# Designing a nanobody against a Bacteroidota Crp/Fnr family transcriptional regulator

Target sequence: MNEKSNLWFFEEVDLFNVLCPHKTAGLQDKHEFTTYKKNEFIYFADEQAKYIYMIAEGRVKIGHYSDDGKEIVKAILGAGEIFGELALTGEERRADFAQAMDDNTNVCPVSIDEMRGLMADNKELSFKIYKLIGLRIRKLERKVESLVFKDARTRVIEFLKDAAAWKGKKVGFETMIPTKLTHKDIANLTGTSRQTVTTILNELKEANLINFDRRKILIRDLEQLK

Starting nanobody: QVQLVESGGRLVQTGGSLRLSCAASGDTDSILYMGWFRQAPGKEREFVAAITPSTGKTYYADSVAGRFTISRDNAKNTVALQMNSLKPEDTAIYYCAASVERKNYPPRYYWGQGTQVTVSS

A model of the two together, with the target as the first chain:
Amino acid sequence: MNEKSNLWFFEEVDLFNVLCPHKTAGLQDKHEFTTYKKNEFIYFADEQAKYIYMIAEGRVKIGHYSDDGKEIVKAILGAGEIFGELALTGEERRADFAQAMDDNTNVCPVSIDEMRGLMADNKELSFKIYKLIGLRIRKLERKVESLVFKDARTRVIEFLKDAAAWKGKKVGFETMIPTKLTHKDIANLTGTSRQTVTTILNELKEANLINFDRRKILIRDLEQLK
Amino acid sequence: QVQLVESGGRLVQTGGSLRLSCAASGDTDSILYMGWFRQAPGKEREFVAAITPSTGKTYYADSVAGRFTISRDNAKNTVALQMNSLKPEDTAIYYCAASVERKNYPPRYYWGQGTQVTVSS
């Protein structure tokens, strides 16, 4: 991570070692209370926001249910990422749930008071937390712009391109995205319906721009995916 | 220290109704919410419904909204799931679950053993 700025020295602070010291030093007797099975809720809506969390292993879905039961997914986070951080900025009760997506999802909880103490004692940690929040705000701004100015087809295509850049693997001249995301998950992440995502993906498949099954999406040529 | 016991699972015909019950015992004053999950053969466990004891607010998954009703009996620390208009897709083991607040630790999720619901064609 050799960025062209003096801020590169902040990349040396390993948030995992600071926030998950027991995982770094070995397992502690807290392990069974911080490990979740697939689909368990780490917290649910209306709970008091007393902790922030770092993901040590597994994936966590952040979302909420509308009044008519529709699931709205705001993010899917993996190891090394932090969630529940709005507790630091004044959230008293959770607006969202956090749900484990994998068996053996392991998180490191840090109380609000403990986290504030750590940040007060370590300016590098504080800067990393501010940078994380800033990047999430930027990502949210891009999502809002996308919803205002882009149609559903464009949003799904941009999702596929982002996924390819993040997790894509070259297979010959093609790019493979290994994913367990359902069409409903993609719909939630792109702000549209499951039926619309299925229609769009089938249209892209019929145009020979992608292929897909339950475990992967294959993009024939990233530059032609429009 | 919360124990959850489900009851009421059985075989029913398509279009029928069934009521599941879950009794909580132990440190029930620490329960933040109670709910139901289900797991069909070969599928992942999924959220069905939840209720917050303090406010009585209810939540439902899309697949059951309008057909299932979660309710609670304050006097007995029980939560019920009334299931109407049952479909073969509702066949699953239904698990009662509770989120329980703990001192000095984040809330923990407790599970019952599950009760089998089978909906025949």
């Amino acid at each position: 991570m050799n960025e062209k700025s003096n801020l590169w020295f902040f990349e040396e602070v390993d948030l995992f070692n600071v926030l998950c010291p027991h995982k770094t030093a070995g397992l502690q007797d807290k392990h069974e209370f911080t490990t979740y099975k697939k689909n368990e809720f780490i917290y649910f809506a209306d709970e008091q926001a007393k902790y922030i969390y770092m993901i040590a292993e597994g994936r966590v879905k952040i979302g909420h249910y509308s009044d008519d039961g529709k699931e709205i997914v705001k993010a899917i986070l993996g190891a090394g990422e932090i969630f529940g951080e709005l507790a630091l900025t004044g959230e008293e009760r959770r607006a969202d749930f956090a749900q484990a997506m994998d068996d053996n999802t392991n998180v490191c909880p840090v109380s609000i008071d403990e986290m504030r103490g750590l940040m007060a004692d370590n300016k590098e940690l504080s800067f990393k937390i501010y940078k994380l929040i800033g990047l999430r705000i930027r990502k949210l701004e891009r999502k809002v712009e996308s919803l205002v100015f882009k149609d559903a087809r464009t949003r799904v295509i941009e999702f596929l391109k982002d996924a390819a850049a993040w997790k894509g693997k070259k297979v010959g001249f093609e790019t493979m995205i290994p994913t367990k995301l359902t069409h409903k998950d993609i719909a939630n992440l792109t702000g549209t319906s499951r039926q619309t995502v299925t229609t769009i993906l089938n249209e892209l498949k019929e145009a020979n721009l992608i292929n897909f099954d339950r475990r992967k999406i294959l993009i024939r040529d990233l530059e032609q995916l429009k | 220290q919360v124990q959850l016991v489900e009851s009421g699972g059985r075989l029913v015909q398509t279009g029928g109704s069934l009521r599941l019950s879950c009794a909580a015992s132990g440190d029930t004053d620490s329960i933040l919410y109670m709910g139901w999950f289900r797991q069909a053969p070969g599928k992942e466990r999924e959220f069905v419904a939840a209720i917050t004891p303090s406010t009585g607010k209810t939540y439902y998954a899309d697949s059951v909204a309008g057909r299932f009703t979660i309710s609670r009996d304050n006097a007995k620390n029980t939560v019920a799931l009334q299931m109407n208009s049952l479909k073969p897709e509702d066949t699953a083991i239904y698990y009662c679950a509770a989120s329980v607040e703990r001192k000095n630790y984040p809330p923990r999720y407790y599970w019952g053993q599950g009760t089998q619901v089978t909906v025949s064609s």

The site on this regulator spans strands and loops. Target Phe41 and Phe44 offer a hydrophobic patch among the acidic Glu40, Asp46 and Glu47, while target Tyr51, Tyr53 and Pro109 meet the binder's CDR3 loop. Binder framework residues also take part, with Phe37 and Phe47 lying against the patch.

Numbering is sequential along each chain, not by an antibody scheme. All structures and binding effects here are computed predictions, not measurements. Each variant is built on the template, the best design so far.

## 1. Ser99Lys

Problem: What happens when binder CDR3 gains a long, positively charged side chain through Ser99Lys?

Solution: The predicted effect is negative, so the template stays. Serine only grazes target Glu47, whereas lysine forms a salt bridge with it and hydrogen-bonds to the target Ile42 backbone. Elsewhere, binder Asp62 gains a salt bridge to target Lys184 but loses its backbone bond to Gly69, and binder Arg45 nears the like-charged target Lys37. Accommodating lysine may cost more than it returns.

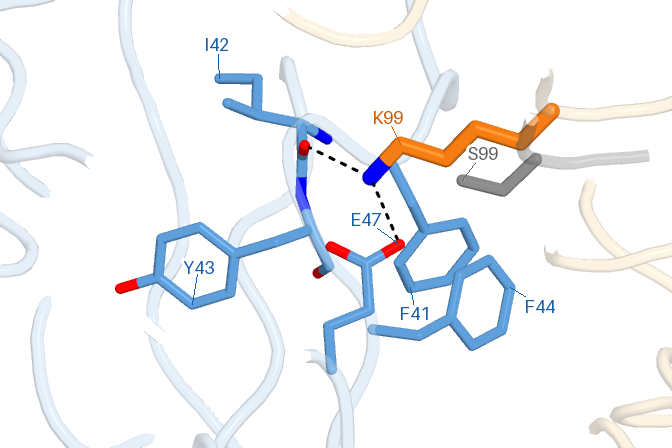
Ser99Lys is shown with the old side chain gray, the new one orange, and target residues including Ile42 and Glu47 blue. The close-ups each come from a single predicted structure, whose polar contacts are dashed; the text follows the consensus of the predictions, so the two can differ.

## 2. Leu32Ile

Problem: Leu32Ile moves a side-chain branch in binder CDR1. What follows?

Solution: The predicted effect is neutral, and leucine is kept. Both isomers rest against target Glu47, suggesting that this contact tolerates either shape.

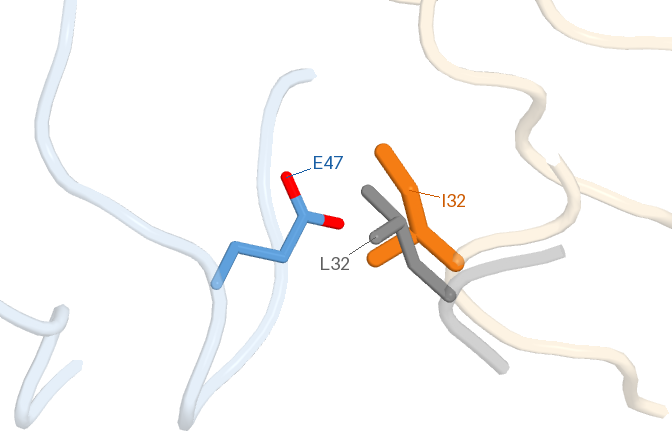
Leu32Ile appears beside target Glu47.

## 3. Tyr105Phe

Problem: How does the binder fare when Tyr105Phe removes a CDR3 hydroxyl?

Solution: The prediction is essentially unchanged, and tyrosine stays. The hydrogen bond to target Tyr51 survives, as it uses the binder backbone. Phenylalanine adds packing against target Phe33, while binder Asp62 loses its backbone bond to target Gly69. The hydroxyl appears dispensable.

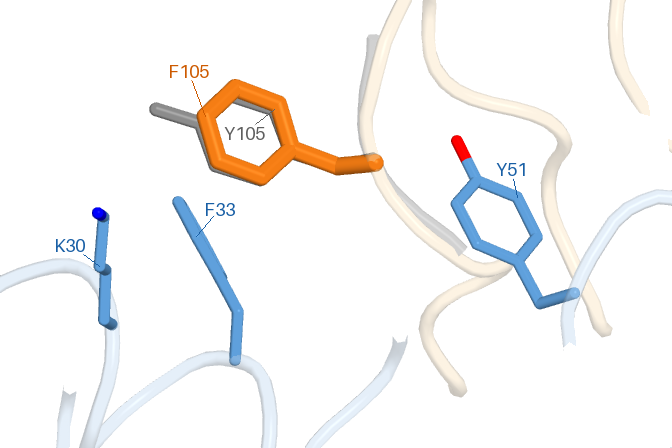
Tyr105Phe is drawn with target Lys30, Phe33 and Tyr51.

## 4. Leu32Gln, Tyr33Arg, Arg102Gln and Arg108Lys

Problem: What comes of combining Leu32Gln and Tyr33Arg in CDR1 with Arg102Gln and Arg108Lys in CDR3?

Solution: The predicted effect is strongly negative, and none is kept. In the template, binder Leu32 meets target Glu47, binder Tyr33 meets target Phe44 and Glu47, and binder Arg102 meets target Phe33. Binder Arg108 has no consistent partner. The variant cannot be placed reliably on the target. Losing the aromatic ring may contribute, but no substitution is isolated.

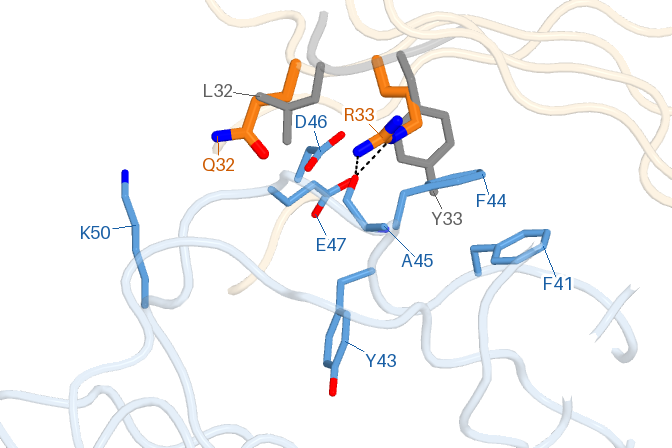
Tyr33Arg and Leu32Gln are shown near target Phe41, Phe44 and Glu47.

## 5. Pro107His

Problem: What does Pro107His do in binder CDR3?

Solution: It has a large negative predicted effect, so proline remains. Proline only brushes target Tyr36 and Glu47, and the variant has no dependable bound model, so contacts do not explain the loss. Proline's restricted backbone may help shape the loop, or histidine may not fit.

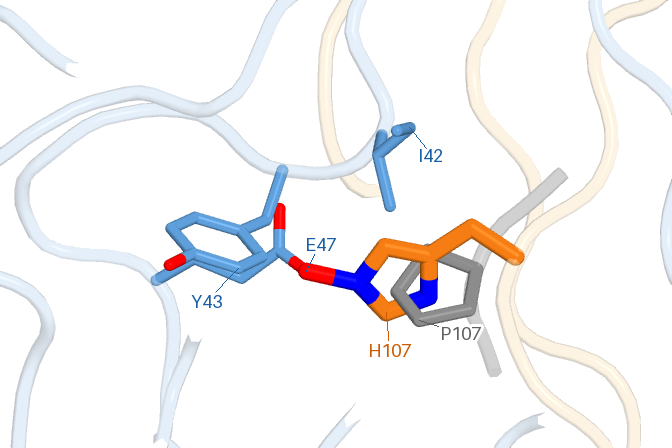
Pro107His appears with target Ile42, Tyr43 and Glu47.

## 6. Tyr33Asp

Problem: Tyr33Asp puts a short acidic side chain in binder CDR1. What is the result?

Solution: The predicted effect is strongly negative, and the template stands. Tyrosine lies against target Phe44 and Glu47, while the aspartate variant finds no convincing placement. It probably sacrifices aromatic packing and brings negative charge toward an already acidic loop.

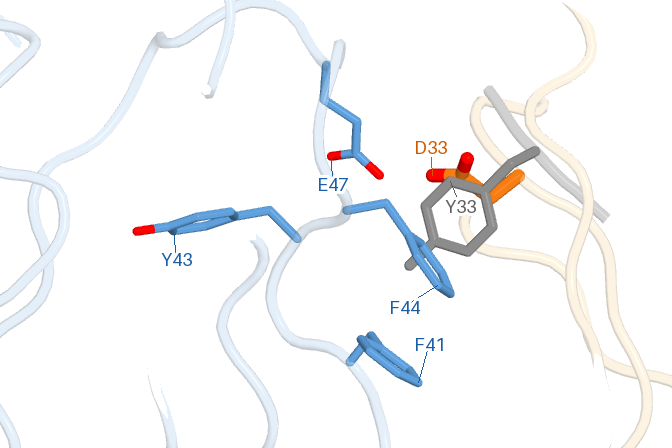
Tyr33Asp is drawn with target Phe41, Phe44 and Glu47.

## 7. Arg102Trp

Problem: How does exchanging a CDR3 charge for a large ring, Arg102Trp, affect the binder?

Solution: The predicted effect is negative, so arginine stays. Arginine leans on target Phe33, but with tryptophan the binding geometry becomes uncertain. A rigid indole may not fit where a flexible chain does, even beside an aromatic partner.

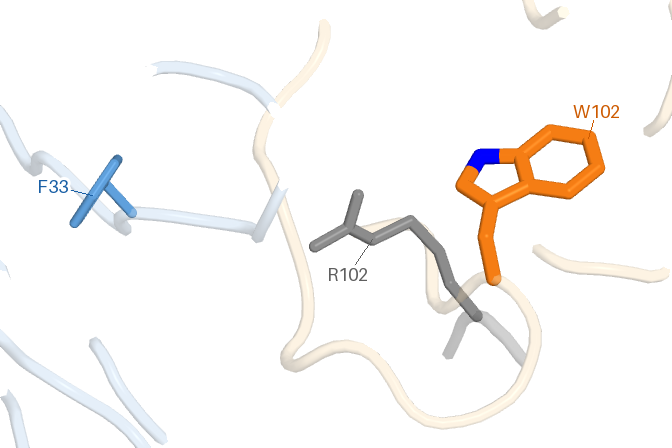
Arg102Trp is shown beside target Phe33.

## 8. Tyr33Arg, Tyr59Leu, Tyr105His and Pro106Gly

Problem: What happens with Tyr33Arg in CDR1, Tyr59Leu in CDR2, and Tyr105His and Pro106Gly in CDR3?

Solution: Together they have a negative predicted effect and are set aside. In the template, binder Tyr33 and Tyr59 contact target Phe44, the binder Tyr105 backbone bonds to target Tyr51, and binder Pro106 nestles against target Tyr51, Tyr53 and Pro109. No reliable complex emerges for the variant. Reduced packing around target Phe44 is one possible cause.

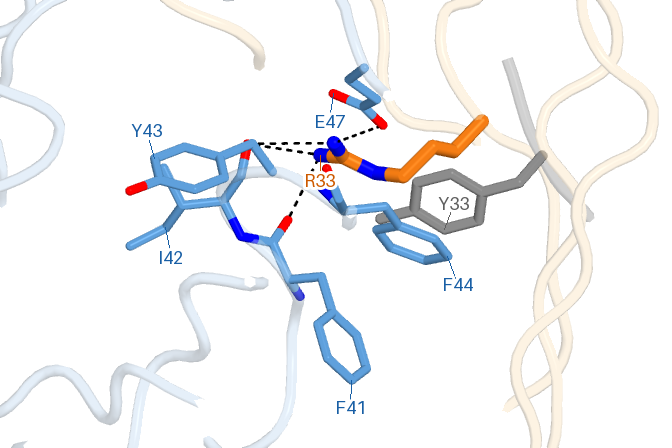
Tyr33Arg appears with target Phe41, Phe44 and Glu47.

## 9. Tyr33Pro, Tyr59Trp, Tyr105Lys and Tyr109Arg

Problem: Tyr33Pro, Tyr59Trp, Tyr105Lys and Tyr109Arg replace tyrosines across all three CDRs. How does this variant compare?

Solution: Its predicted effect is strongly negative, leaving the template unchanged. Besides the tyrosines altered in variant 8, it replaces binder Tyr109, which lies against target Glu40 and Phe41. The new contacts cannot be modelled with confidence. Disturbing several rings around the hydrophobic patch plausibly explains the loss.

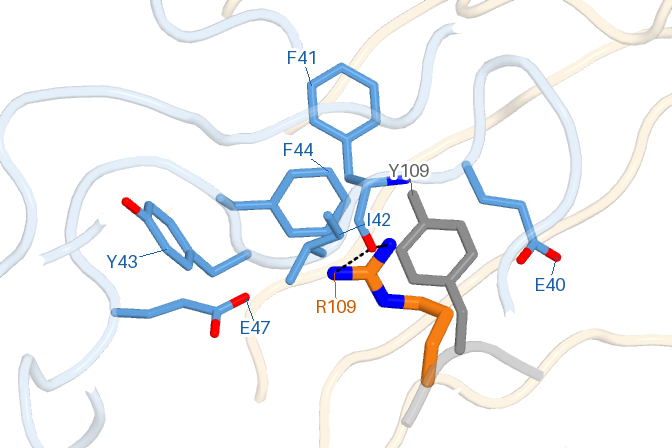
Tyr109Arg is drawn with target residues including Glu40 and Phe41.

## 10. Pro106Leu

Problem: What does a larger hydrophobic side chain, Pro106Leu, do in binder CDR3?

Solution: A large negative effect is predicted, and proline is retained. Proline fits against target Tyr51, Tyr53 and Pro109, whereas the leucine variant has no trustworthy placement. Leucine may protrude too far for the loop to settle against these strands.

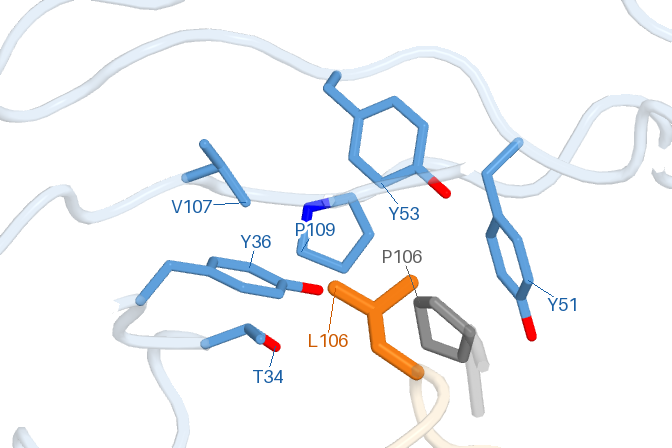
Pro106Leu is shown with target Tyr36, Tyr51, Tyr53 and Pro109.

## 11. Tyr33Trp

Problem: Tyr33Trp enlarges an aromatic side chain in binder CDR1. What follows?

Solution: The predicted effect is positive, making this the template. Tryptophan keeps tyrosine's contact with target Phe44, reaches target Phe41 and hydrogen-bonds to target Glu47, although binder Pro106 loses its packing against target Tyr53. A broad ring with an NH donor seems well suited to this aromatic and acidic surface.

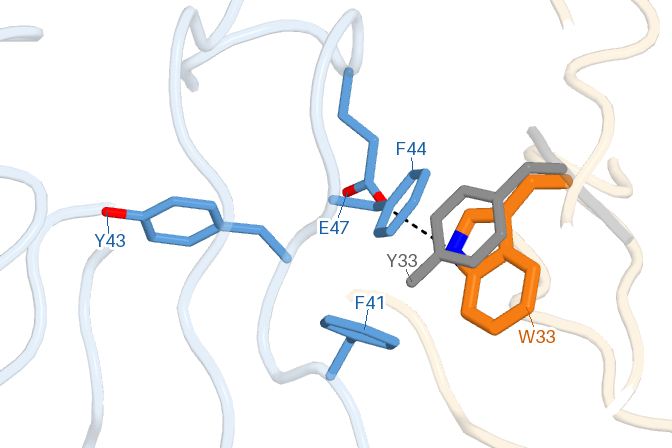
Tyr33Trp appears with target Phe41, Phe44 and Glu47.

## 12. Tyr109Phe

Problem: What happens when binder CDR3 loses a hydroxyl through Tyr109Phe?

Solution: A positive effect is predicted, and Phe109 joins Trp33 in the template. Either ring rests against target Glu40 and Phe41. Elsewhere, binder Pro106 regains target Tyr53 and the binder Pro107 backbone bonds to target Tyr36, while binder Glu44 loses packing against target Lys38. The local contacts do not explain the gain, but the loop may seat better.

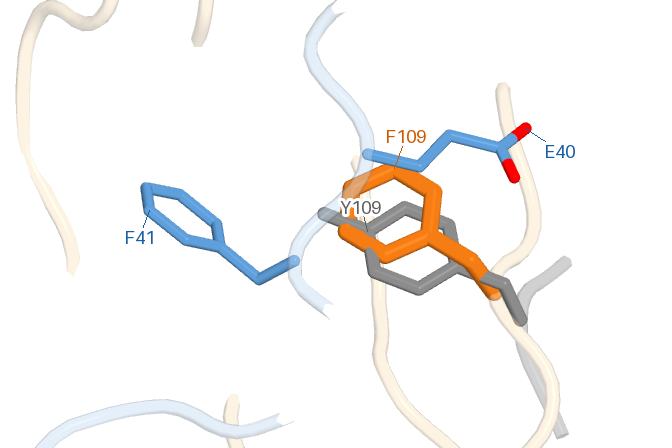
Tyr109Phe is drawn beside target Glu40 and Phe41.

## 13. Asn104Gly

Problem: Asn104Gly removes a side chain from binder CDR3. What is the result?

Solution: The predicted effect is neutral, so asparagine stays. Both residues make only glancing contact with target Tyr51, suggesting that the side chain contributes little.

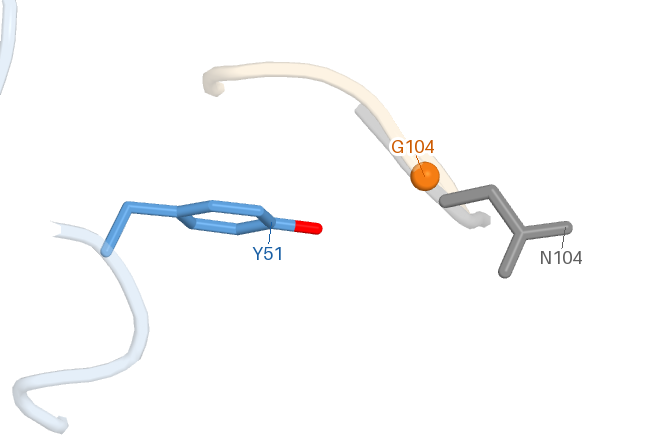
Asn104Gly is shown beside target Tyr51.

## 14. Trp33Phe, Thr52Met, Pro106Gly and Arg108Lys

Problem: What comes of Trp33Phe in CDR1, Thr52Met in CDR2, and Pro106Gly and Arg108Lys in CDR3?

Solution: The combined predicted effect is positive, and all four enter the template. Binder Phe33 still covers target Phe41 and Phe44 but gives up the hydrogen bond to Glu47. Where threonine skimmed target Ala45 and Asp46, the longer, flexible methionine lies along Phe44, Asp46 and Glu47. Glycine loosens proline's contacts with the target strands, while the binder Asn104 backbone gains a bond to target Tyr51. Binder position 108 still lacks a steady partner. Methionine's packing may outweigh the losses, but no single substitution can be credited.

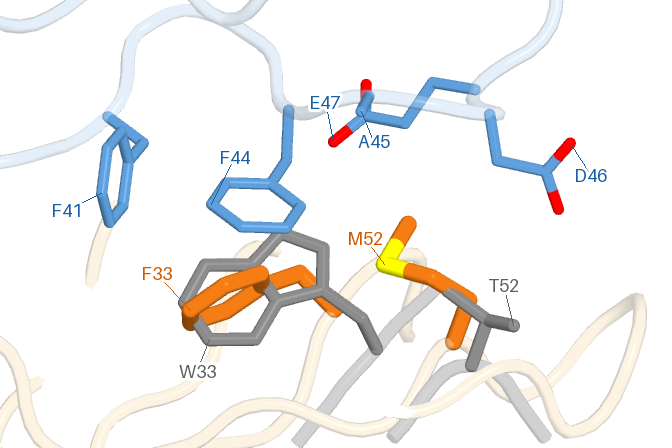
Trp33Phe and Thr52Met appear with target Phe41, Phe44, Asp46 and Glu47.

## 15. Lys57Tyr, Arg102Ile, Asn104His and Gly106Arg

Problem: How does the binder respond to Lys57Tyr in CDR2 with Arg102Ile, Asn104His and Gly106Arg in CDR3?

Solution: The predicted effect is strongly negative, and none is carried forward. In the template, binder Lys57 forms a salt bridge with target Asp46, the binder Asn104 backbone bonds to target Tyr51, and binder Arg102 and Gly106 lightly touch the strands. The variant has no reliable bound arrangement. Losing the salt bridge and crowding position 106 are both plausible causes.

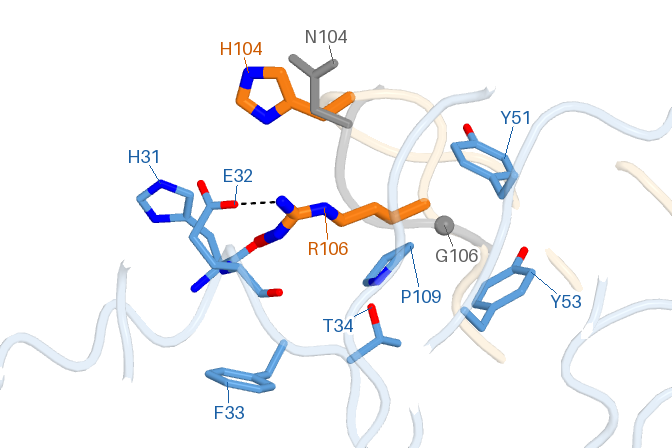
Gly106Arg and Asn104His are drawn with target Thr34, Tyr51, Tyr53 and Pro109.

## 16. Ser99Val

Problem: What does a branched hydrophobic residue, Ser99Val, do in binder CDR3?

Solution: Its predicted effect is negative, so serine remains. Serine has no steady contact in this template, and valine merely grazes target Phe41, Ile42 and Glu47. Binder Glu101 trades its salt bridge with target Lys50 for a hydrogen bond to Tyr51, among other shifts. As with lysine, extra bulk may disturb neighbouring contacts.

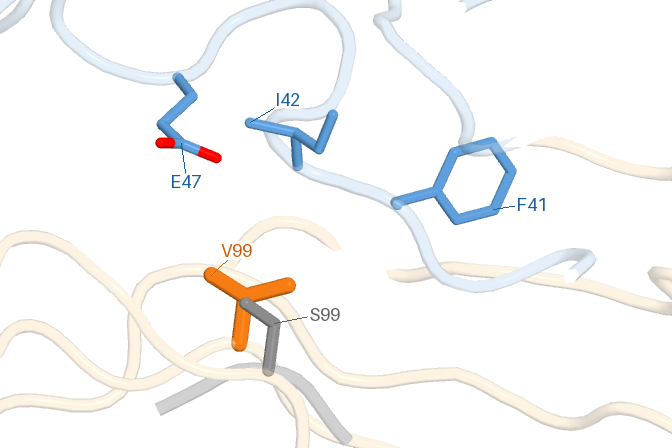
Ser99Val is shown with target Phe41, Ile42 and Glu47.

## What this target wants from a binder

The best design is variant 14, which differs from the start by Tyr33Phe, Thr52Met, Pro106Gly, Arg108Lys and Tyr109Phe. The overall predicted effect is strongly positive, and the interface is modelled with confidence.

Final nanobody: QVQLVESGGRLVQTGGSLRLSCAASGDTDSILFMGWFRQAPGKEREFVAAIMPSTGKTYYADSVAGRFTISRDNAKNTVALQMNSLKPEDTAIYYCAASVERKNYGPKFYWGQGTQVTVSS

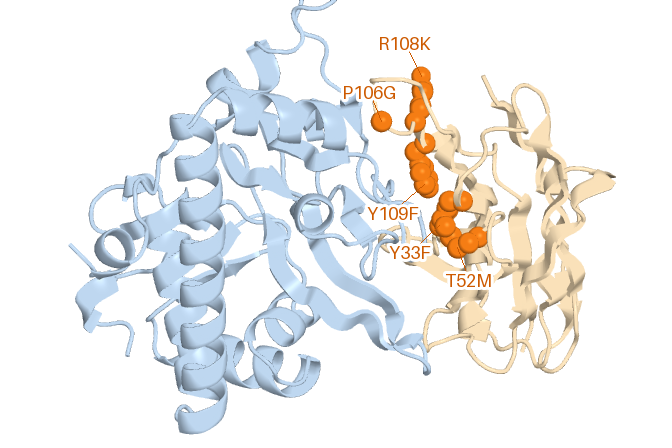
The final complex shows the target in pale blue and the binder in pale orange, with side chains that differ from the start as orange spheres.

The predictions favor hydrophobic, largely aromatic cover over target Phe41 and Phe44, supplied by binder Phe33, Phe37, Phe47, Ala50, Met52, Tyr59 and Phe109. Binder position 33 suits an aromatic ring, and 109 prefers phenylalanine to tyrosine. Methionine at 52 is supported only as part of a group.

Around this core, the favored design pairs binder Glu44, Lys57 and Glu101 with target Lys38, Asp46 and Lys50, respectively. Backbone hydrogen bonds from binder positions 62, 104, 105 and 107 add further anchors.

In binder CDR3, the predictions favor compact residues: serine at 99, proline or glycine at 106, and proline at 107. They argue against bulkier replacements there, aspartate at binder position 33, and tryptophan at 102.